Designing a minibinder for a LytTr domain protein

The target is a LytTr DNA-binding domain-containing protein from Actinomycetes.

Target sequence: MSGVTSLVRRESISWVEAVGDYARLHAESGAHLVRIPLSTLESRWQEKGFARVHRSYLVALPMVTGLRATGGGTVVSIRANGASEAVELPVSRRQVRELKDRLVRDPLRQYRSPAVRDDA

Starting binder sequence: QEIPLPSNLTRPELVAELRPISSRPDTVYIFYLSLRTEDGEIALFIIVMEDAEVLGQEALNEAGRAEAERVVRRLQ

This is the structural model for those sequences.
């Protein structure tokens, strides 16, 4: 009667999309729509491995697999994460340098798998 | 995944249930909540929390607007 709770671990979120007044959290469990400004999540999570790449997108740096220059700008690749498919997202010109710098500062980010490695 | 809450909670009782649940680190909690108001209406609203802090709220009906604000004030 009084309610139900959905749990989303922050480490399970690969990227976030601004959709109107909402943020769509793309997580291993799927998409979760919450009414939170993207800027609020950016501020809270910037020291926890997230970077703003576009007015509409926030990405988890461990989920980034590459950057690619195109004729129309820079795109960032985000690896597949359970129910969330791999995606390429535009990077605003203003954010490209900071994104590159943050990726260089954590060169081992890609070895941190969301799935725990077997002990074998 | 989904944690049911006890039925027929008052606002203070609901807050007391939410606070310990929401304190687990690195977890976003999306609470879909209902409360009966003193006028007998059912308030429906969403509160989103991380690290025992409120990140956002949304009323799902008219009675939910005021009730969400009251719950959030008690959580802070």
């Amino acid at each position: 009667m009084s309610g139900v709770t959905s749990l989303v671990r922050r480490e399970s979120i690969s990227w976030v999309e601004a959709v109107g007044d909402y943020a769509r959290l793309h997580a291993e469990s799927g998409a979760h729509l919450v009414r939170i400004p993207l800027s609020t999540l950016e501020s809270r999570w910037q020291e926890k491995g997230f970077a703003r790449v576009h007015r509409s997108y926030l990405v988890a740096l461990p989920m980034v697999t590459g950057l690619r220059a195109t004729g129309g700008g820079t795109v960032v690749s985000i690896r597949a994460n359970g129910a969330s498919e791999a995606v390429e997202l535009p990077v605003s010109r203003r954010q490209v340098r900071e994104l590159k710098d943050r990726l260089v500062r954590d060169p081992l980010r890609q070895y941190r798998s969301p799935a725990v490695r077997d002990d074998a | 995944q989904e944690i049911p809450l006890p039925s027929n909670l008052t606002r203070p009782e609901l807050v007391a249930e939410l606070r310990p649940i929401s304190s687990r680190p690195d977890t976003v909690y999306i609470f879909y909540l209902s409360l009966r108001t003193e006028d007998g209406e059912i308030a429906l609203f969403i509160i989103v929390m991380e690290d025992a802090e409120v990140l956002g709220q949304e009323a799902l009906n008219e009675a939910g607007r005021a009730e969400a604000e009251r719950v959030v004030r008690r959580l802070q």

All structures and binding outcomes described here are computed predictions, and none has been measured.

What does R24T+I30N do to the starting binder, our first reference? Binder Arg24 sits in a loop near the like-charged target Arg9. Ile30, on the binder's second strand, pairs its backbone with target Ser6 and rests against target Ser6, His32 and Val34.

Result: The candidate is predicted to bind far worse, with no reliable placement on the target, and is dropped. Polar asparagine probably suits the largely nonpolar patch under Ile30 poorly, though the two swaps cannot be separated.

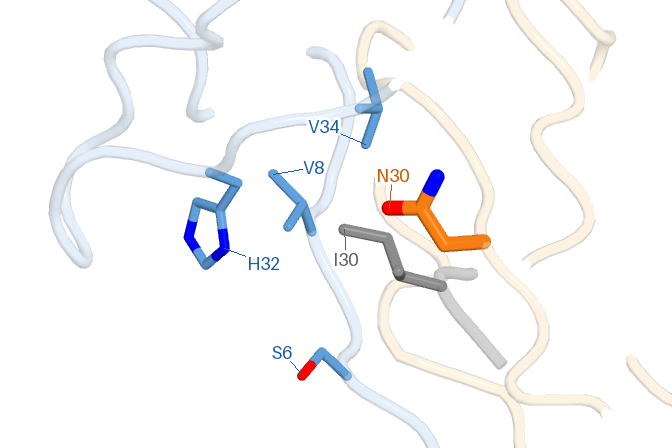
I30N overlaid on the reference pose, with the old side chain gray, the new one orange, and target Ser6, Val8, His32 and Val34 blue. Here and below, any dashes link polar atoms that lie close in one sampled model; the discussion ignores those that don't recur across predictions.

What about Y32R alone? Further along the same binder strand, Tyr32 forms a backbone hydrogen bond with target Val4.

Result: The modelled interface improves, and this candidate becomes the reference. Arg32 keeps the bond and also lies against target Val4, plausibly using the nonpolar stem of its long side chain. Elsewhere, binder Pro6 gains backbone pairing with target Ser2, while binder Gln1 loses its pairing with target Leu7.

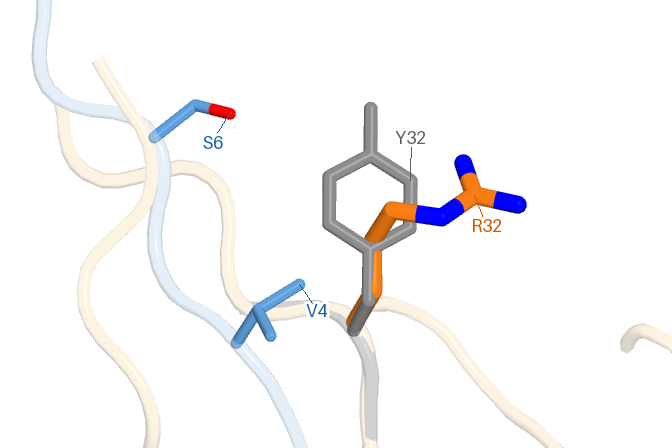
Y32R beside target Val4 and Ser6.

How does L5S+L33T fare? Binder loop residue Leu5 covers target Gly3 and bonds to its backbone. Leu33, on the binder's second strand, only grazes target Ser2 and Gly3.

Result: This is a far poorer predicted binder, with no dependable docking, so the reference stays. Both swaps replace leucine with a small polar residue, which may uncover target Gly3 or loosen the binder's own fold.

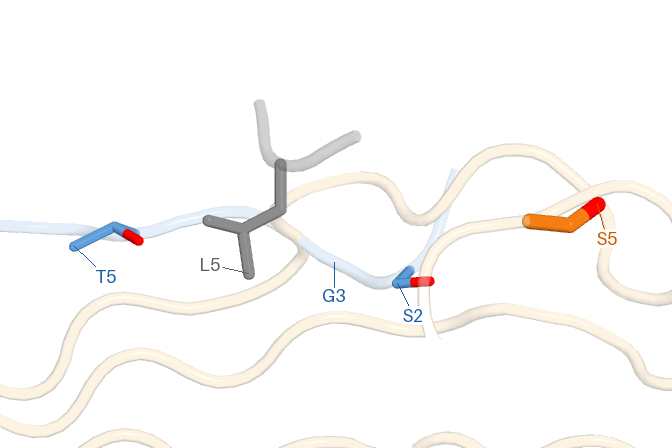
L5S overlaid on the reference pose, near target Ser2, Gly3 and Thr5.

What follows from E2D+E58K? Glu2, on the binder's first strand, touches target Val4. Glu58, on its fourth, hydrogen-bonds to target Tyr22 and lies against both that ring and target Arg35.

Result: The pair is predicted to weaken binding greatly and is set aside. Both positions keep their contacts, and Asp2 adds a hydrogen bond to target Ser6, although binder Pro6 loses its backbone pairing with target Ser2. One plausible cause is the charge reversal, which puts a positive lysine beside target Arg35.

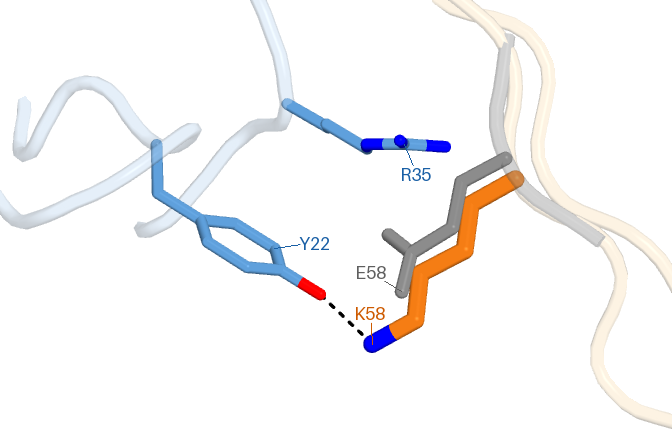
E58K with target Tyr22 and Arg35.

How does the binder respond to the loop swaps R24V+D26Q? Its Arg24 lies near target Arg9, and its Asp26 meets target Arg10 through packing, a backbone hydrogen bond and a salt bridge.

Result: The modelled interface deteriorates sharply, leaving no trustworthy arrangement, and neither swap is kept. Neutral glutamine cannot form a salt bridge, and valine may restrict the loop's shape, but the contacts do not establish whether either matters.

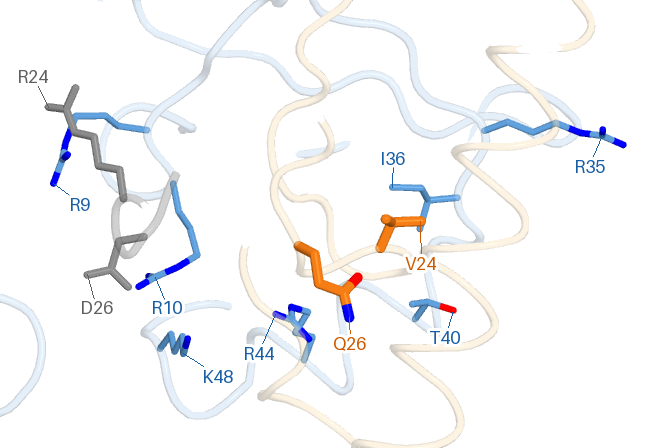
R24V+D26Q overlaid on the reference pose, with target residues including Arg9, Arg10 and Lys48.

What happens with P6Q+L55Y? Binder loop residue Pro6 bonds through its backbone to target Ser2. Leu55, on the binder's fourth strand, nestles against target Ile36 and Arg44.

Result: The candidate is predicted to bind much worse and is discarded. Gln6 hardly reaches target Ser2, while Tyr55 retains the leucine's partners. Binder Glu50 loses a backbone hydrogen bond to target Arg44, and new links from binder Gln1 to target Leu7 and binder Asp26 to target Lys48 do not compensate. The loop may miss proline's rigidity, or tyrosine may be too bulky.

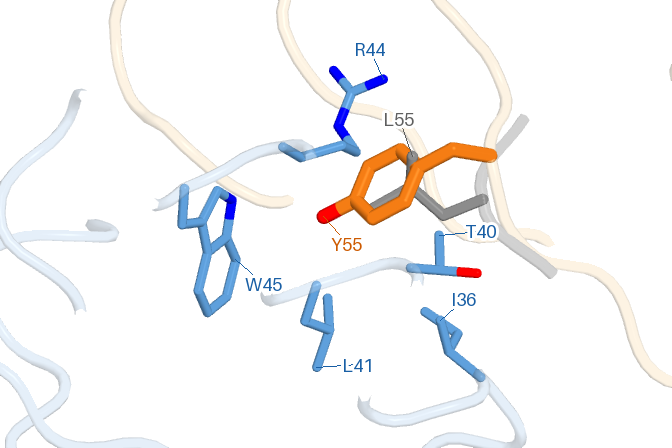
L55Y among target Ile36, Thr40, Leu41, Arg44 and Trp45.

Where does L5R+T27N+I30V+D51E lead? In the binder's loops, Leu5 covers target Gly3 and Asp51 forms a salt bridge with target Lys48. On its second strand, Thr27 touches target Leu7, and Ile30 touches target His32 and Val34.

Result: Predicted binding is far weaker, with no convincing complex, and the reference stands. The swaps at binder positions 5, 27 and 30 all reduce nonpolar character, a possible cause, but none can be blamed individually.

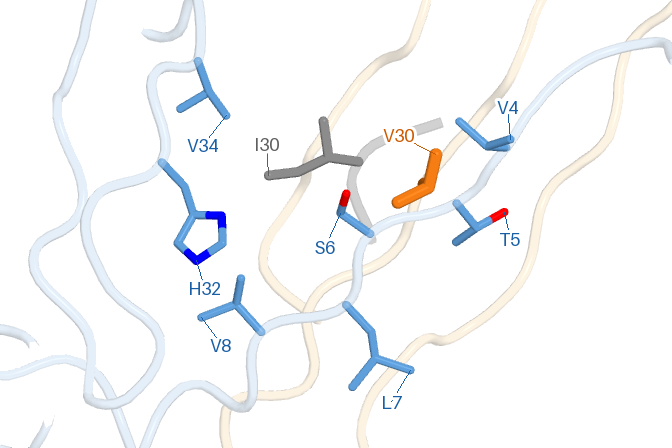
I30V overlaid on the reference pose, with target Val4 through Val8, His32 and Val34.

What is the effect of R32H+E50P? Binder Arg32 pairs with and leans on target Val4. Glu50, on the binder's third strand, forms salt bridges with target Arg10 and Arg44, and both touches and hydrogen-bonds to target Arg44 and Trp45.

Result: A much poorer predicted binder emerges, its position uncertain, and it is rejected. Proline removes the charge, but it also lacks a backbone amide hydrogen and fits poorly within a sheet, so distortion of the strand is a reasonable suspicion.

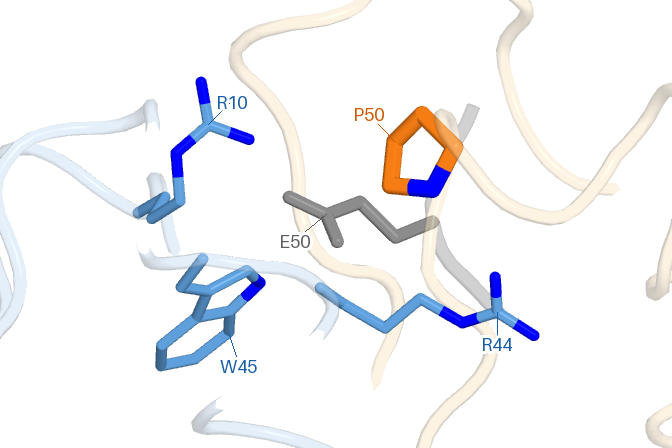
E50P with target Arg10, Arg44 and Trp45.

How does L9I+L55E compare? Binder loop residue Leu9 touches target Ser2 and makes a backbone hydrogen bond to it, while binder Leu55 rests on target Ile36 and Arg44.

Result: These swaps are predicted to weaken binding severely, with no settled docking, and are dropped. Glutamate could in principle pair with target Arg44, but a charge against nonpolar target Ile36 is probably costly. L9I may also contribute.

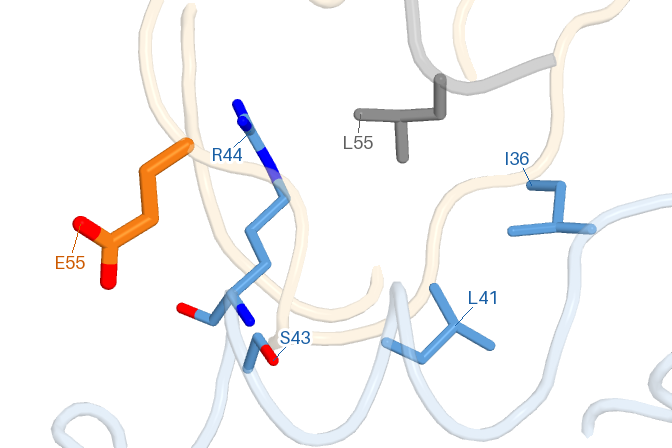
L55E overlaid on the reference pose, near target Ile36, Leu41, Ser43 and Arg44.

What comes of L5I+I30L+F31L+G56Y? Binder Leu5 covers target Gly3. On the binder's second strand, Ile30 meets target His32 and Val34, and Phe31 meets target Thr5. Gly56, on its fourth strand, just brushes target Arg35 and Ile36.

Result: The modelled interface deteriorates badly, no placement is reliable, and the reference is unchanged. The first three swaps stay hydrophobic, so shape may matter as well as chemistry. Alternatively, there may be no room for a ring in place of glycine.

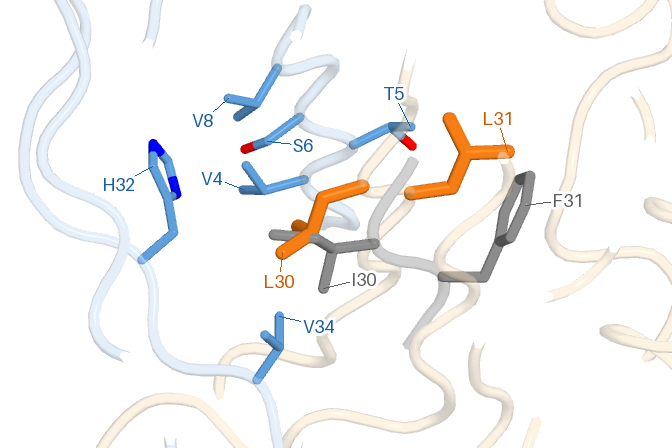
I30L+F31L with target residues including Thr5, Ser6, His32 and Val34.

What does R32H+L55I do? Binder Arg32 has backbone pairing and packing with target Val4, and binder Leu55 contacts target Ile36 and Arg44.

Result: The candidate is predicted to bind about as well as the reference, which stays. His32 keeps only the backbone bond, and Ile55 keeps both partners. Histidine being tolerated here points to proline as the likelier problem in R32H+E50P.

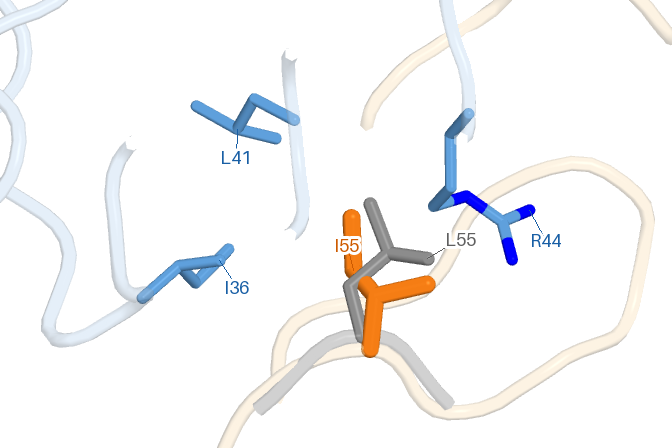
L55I beside target Ile36, Leu41 and Arg44.

And R24I+L33I? Binder Arg24 holds its positive charge near target Arg9, while binder Leu33 skims target Ser2 and Gly3.

Result: Predicted binding is essentially unchanged, and the candidate is not adopted. Neither isoleucine makes lasting target contact. Binder Gln1 regains its bond to target Leu7, and binder Ser34 loses one to target Met1. Removing the like-charge pairing seems to matter little.

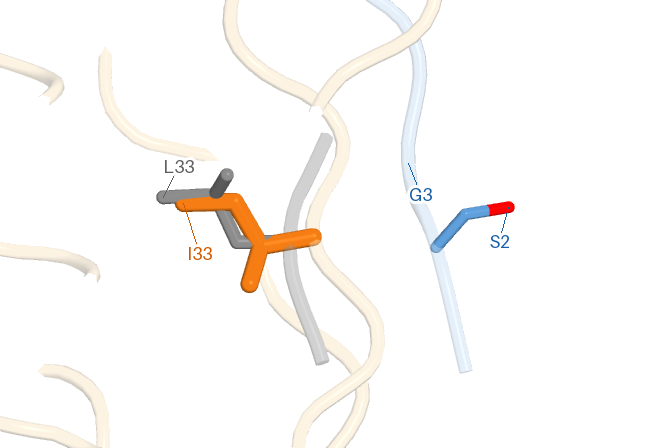
L33I near target Ser2 and Gly3.

How does T27I+L55I turn out? Thr27, on the binder's second strand, lies against target Leu7, and binder Leu55 against target Ile36 and Arg44.

Result: The pair is predicted to strengthen binding and gives the new reference. Both positions keep their partners, while binder Gln1 pairs with target Leu7 and binder Asp26 gains a salt bridge to target Lys48. Since L55I makes little difference alongside R32H, T27I is the likelier contributor, perhaps by giving Leu7 a fully nonpolar neighbour, but it is not tested alone.

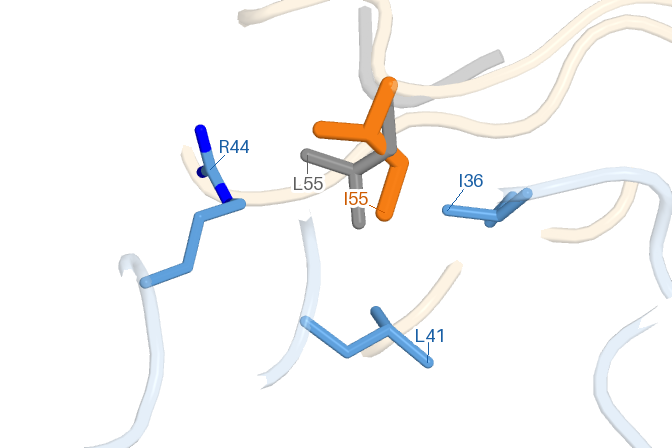
L55I with target Ile36, Leu41 and Arg44.

What might S34P+Q57Y do? Ser34, on the binder's second strand, pairs its backbone with target Ser2. Gln57, on its fourth, has only glancing contact with target Arg35.

Result: This is a better predicted binder, and both swaps carry forward. Pro34 gives up the hydrogen bond but settles against target Met1, Ser2 and Gly3. Tyr57 still scarcely meets target Arg35, and binder Asp26 loses its bridge to target Lys48. Proline may fit because it lies where the strand pairing ends, although Q57Y could share the credit.

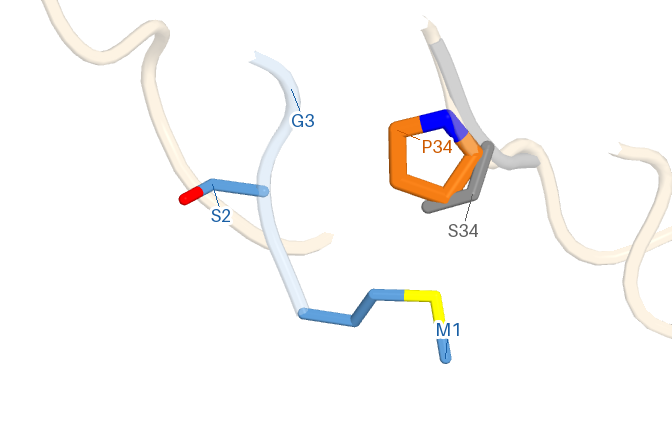
S34P with target Met1, Ser2 and Gly3.

How about E2R+L5F+R24K+I42L? In the current reference, binder Glu2 grazes target Thr5 and Ser6, binder Leu5 covers target Gly3, and binder Arg24 has no persistent target partner. Ile42, on the binder's third strand, touches target Met1.

Result: The modelled interface is about as good as before, so the reference holds. Arg2 lies along target Val4 and Ser6, Phe5 and Leu42 preserve the old contacts, and binder Asn8 loses a backbone bond to target Met1. Position 5 appears to accept an aromatic ring.

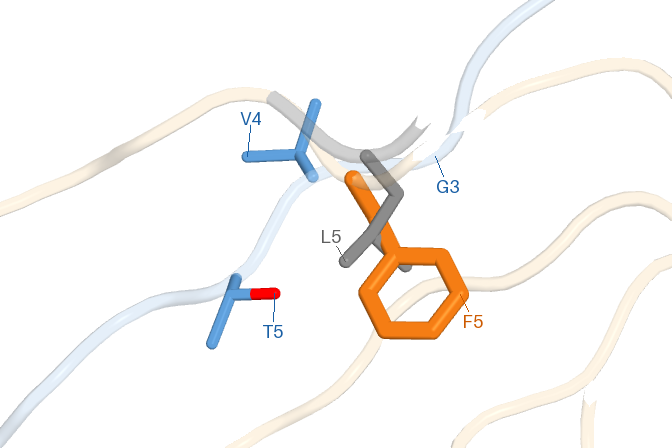
L5F beside target Gly3, Val4 and Thr5.

What does Q1M+E17Y+D26G+L33I bring? Gln1, on the binder's first strand, pairs with target Leu7, and Glu17, in its first helix, makes no lasting target contact. Binder Asp26 has its backbone bond, packing and salt bridge with target Arg10, but sits near negative target Glu11. Binder Leu33 brushes target Gly3.

Result: The candidate is predicted to bind better and becomes the reference. Binder Met1 and Gly26 make just the backbone bonds, and Tyr17 and Ile33 have no regular target partner. Binder Ile3 and Ile30 gain contact with target Thr5 and Ser6 respectively, while binder Asn8 and Ile42 let go of target Met1. Glycine may ease the turn or relieve repulsion from target Glu11, though no swap is isolated. The salt bridge appears dispensable, so its loss alone is unlikely to explain R24V+D26Q.

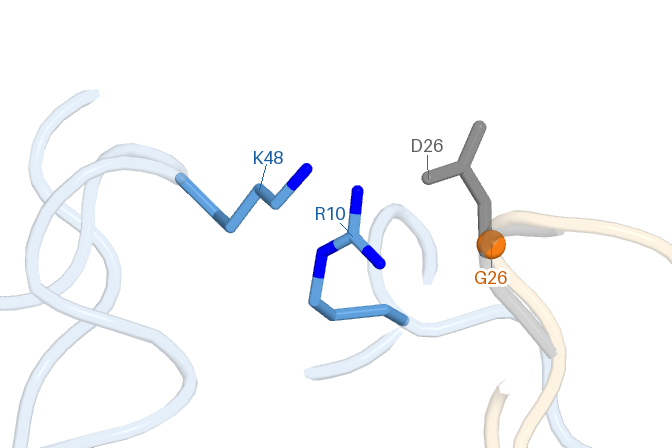
D26G with target Arg10 and Lys48.

What happens with E50I+I55L? Binder Glu50 forms salt bridges with target Arg10 and Arg44 and hydrogen bonds with target Arg44 and Trp45. Binder Ile55 rests on target Ile36 and Arg44.

Result: Predicted binding stays about level, and the reference is retained. Ile50 only skims target Leu41, Arg44 and Trp45, while Leu55 keeps both partners. Binder Leu5, Val28 and Ile42 gain contact with target Val4, Leu25 and Met1 respectively, and binder Glu58 loses contact with target Arg35. The new packing may offset the lost polar bonds, or those bonds may be worth little in competition with water.

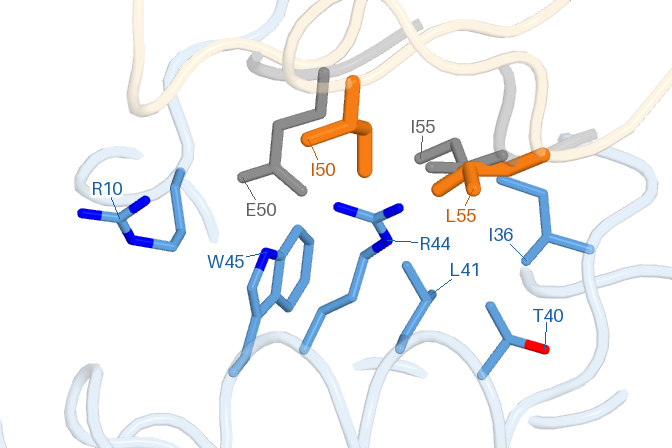
E50I+I55L with target residues including Arg10, Ile36, Leu41, Arg44 and Trp45.

The best design overall carries Q1M+E17Y+D26G+T27I+Y32R+L33I+S34P+L55I+Q57Y. It is predicted to bind far better than the starting binder, with a confidently modelled interface.

Its sequence: MEIPLPSNLTRPELVAYLRPISSRPGIVYIFRIPLRTEDGEIALFIIVMEDAEVIGYEALNEAGRAEAERVVRRLQ

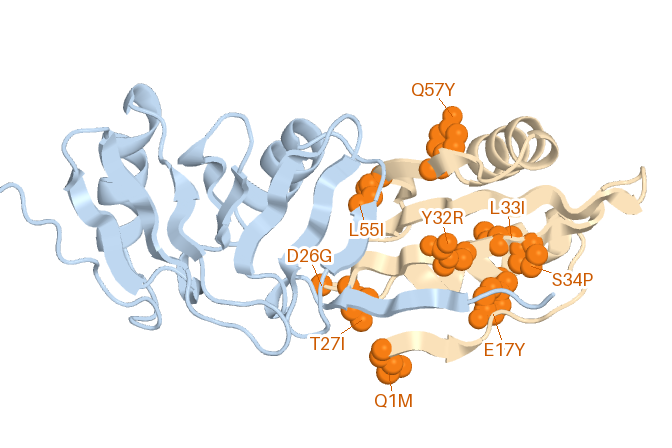
The whole final complex, with the target pale blue, the binder pale orange and side chains that differ from the start as orange spheres.

The predictions favor a binder that pairs backbones with the target's N-terminal stretch, from Gly3 to Arg10, using positions 1, 3 and 5 along one side and 26, 28, 30 and 32 along the other. Around this framework they favor nonpolar packing: binder Ile3 and Ile27 on target Leu7, leucine or phenylalanine at 5 over target Gly3, Val28 on target Trp45, Ile30 on target His32 and Val34, and leucine or isoleucine at 55 against target Ile36 and Arg44. Arginine is preferred to tyrosine at binder position 32, and glycine at 26 and proline at 34 both appear in improved candidates.

Binder glutamates at 50, 53 and 58 complement the target's arginines, though the one at 50 appears replaceable. The swaps to avoid are known only from combinations: polar residues at binder position 5, replacements for Ile30, proline at 50, glutamate or tyrosine at 55, and lysine at 58. Overall, the predictions favor intact strand pairing and well-fitted nonpolar side chains over the preservation of every salt bridge.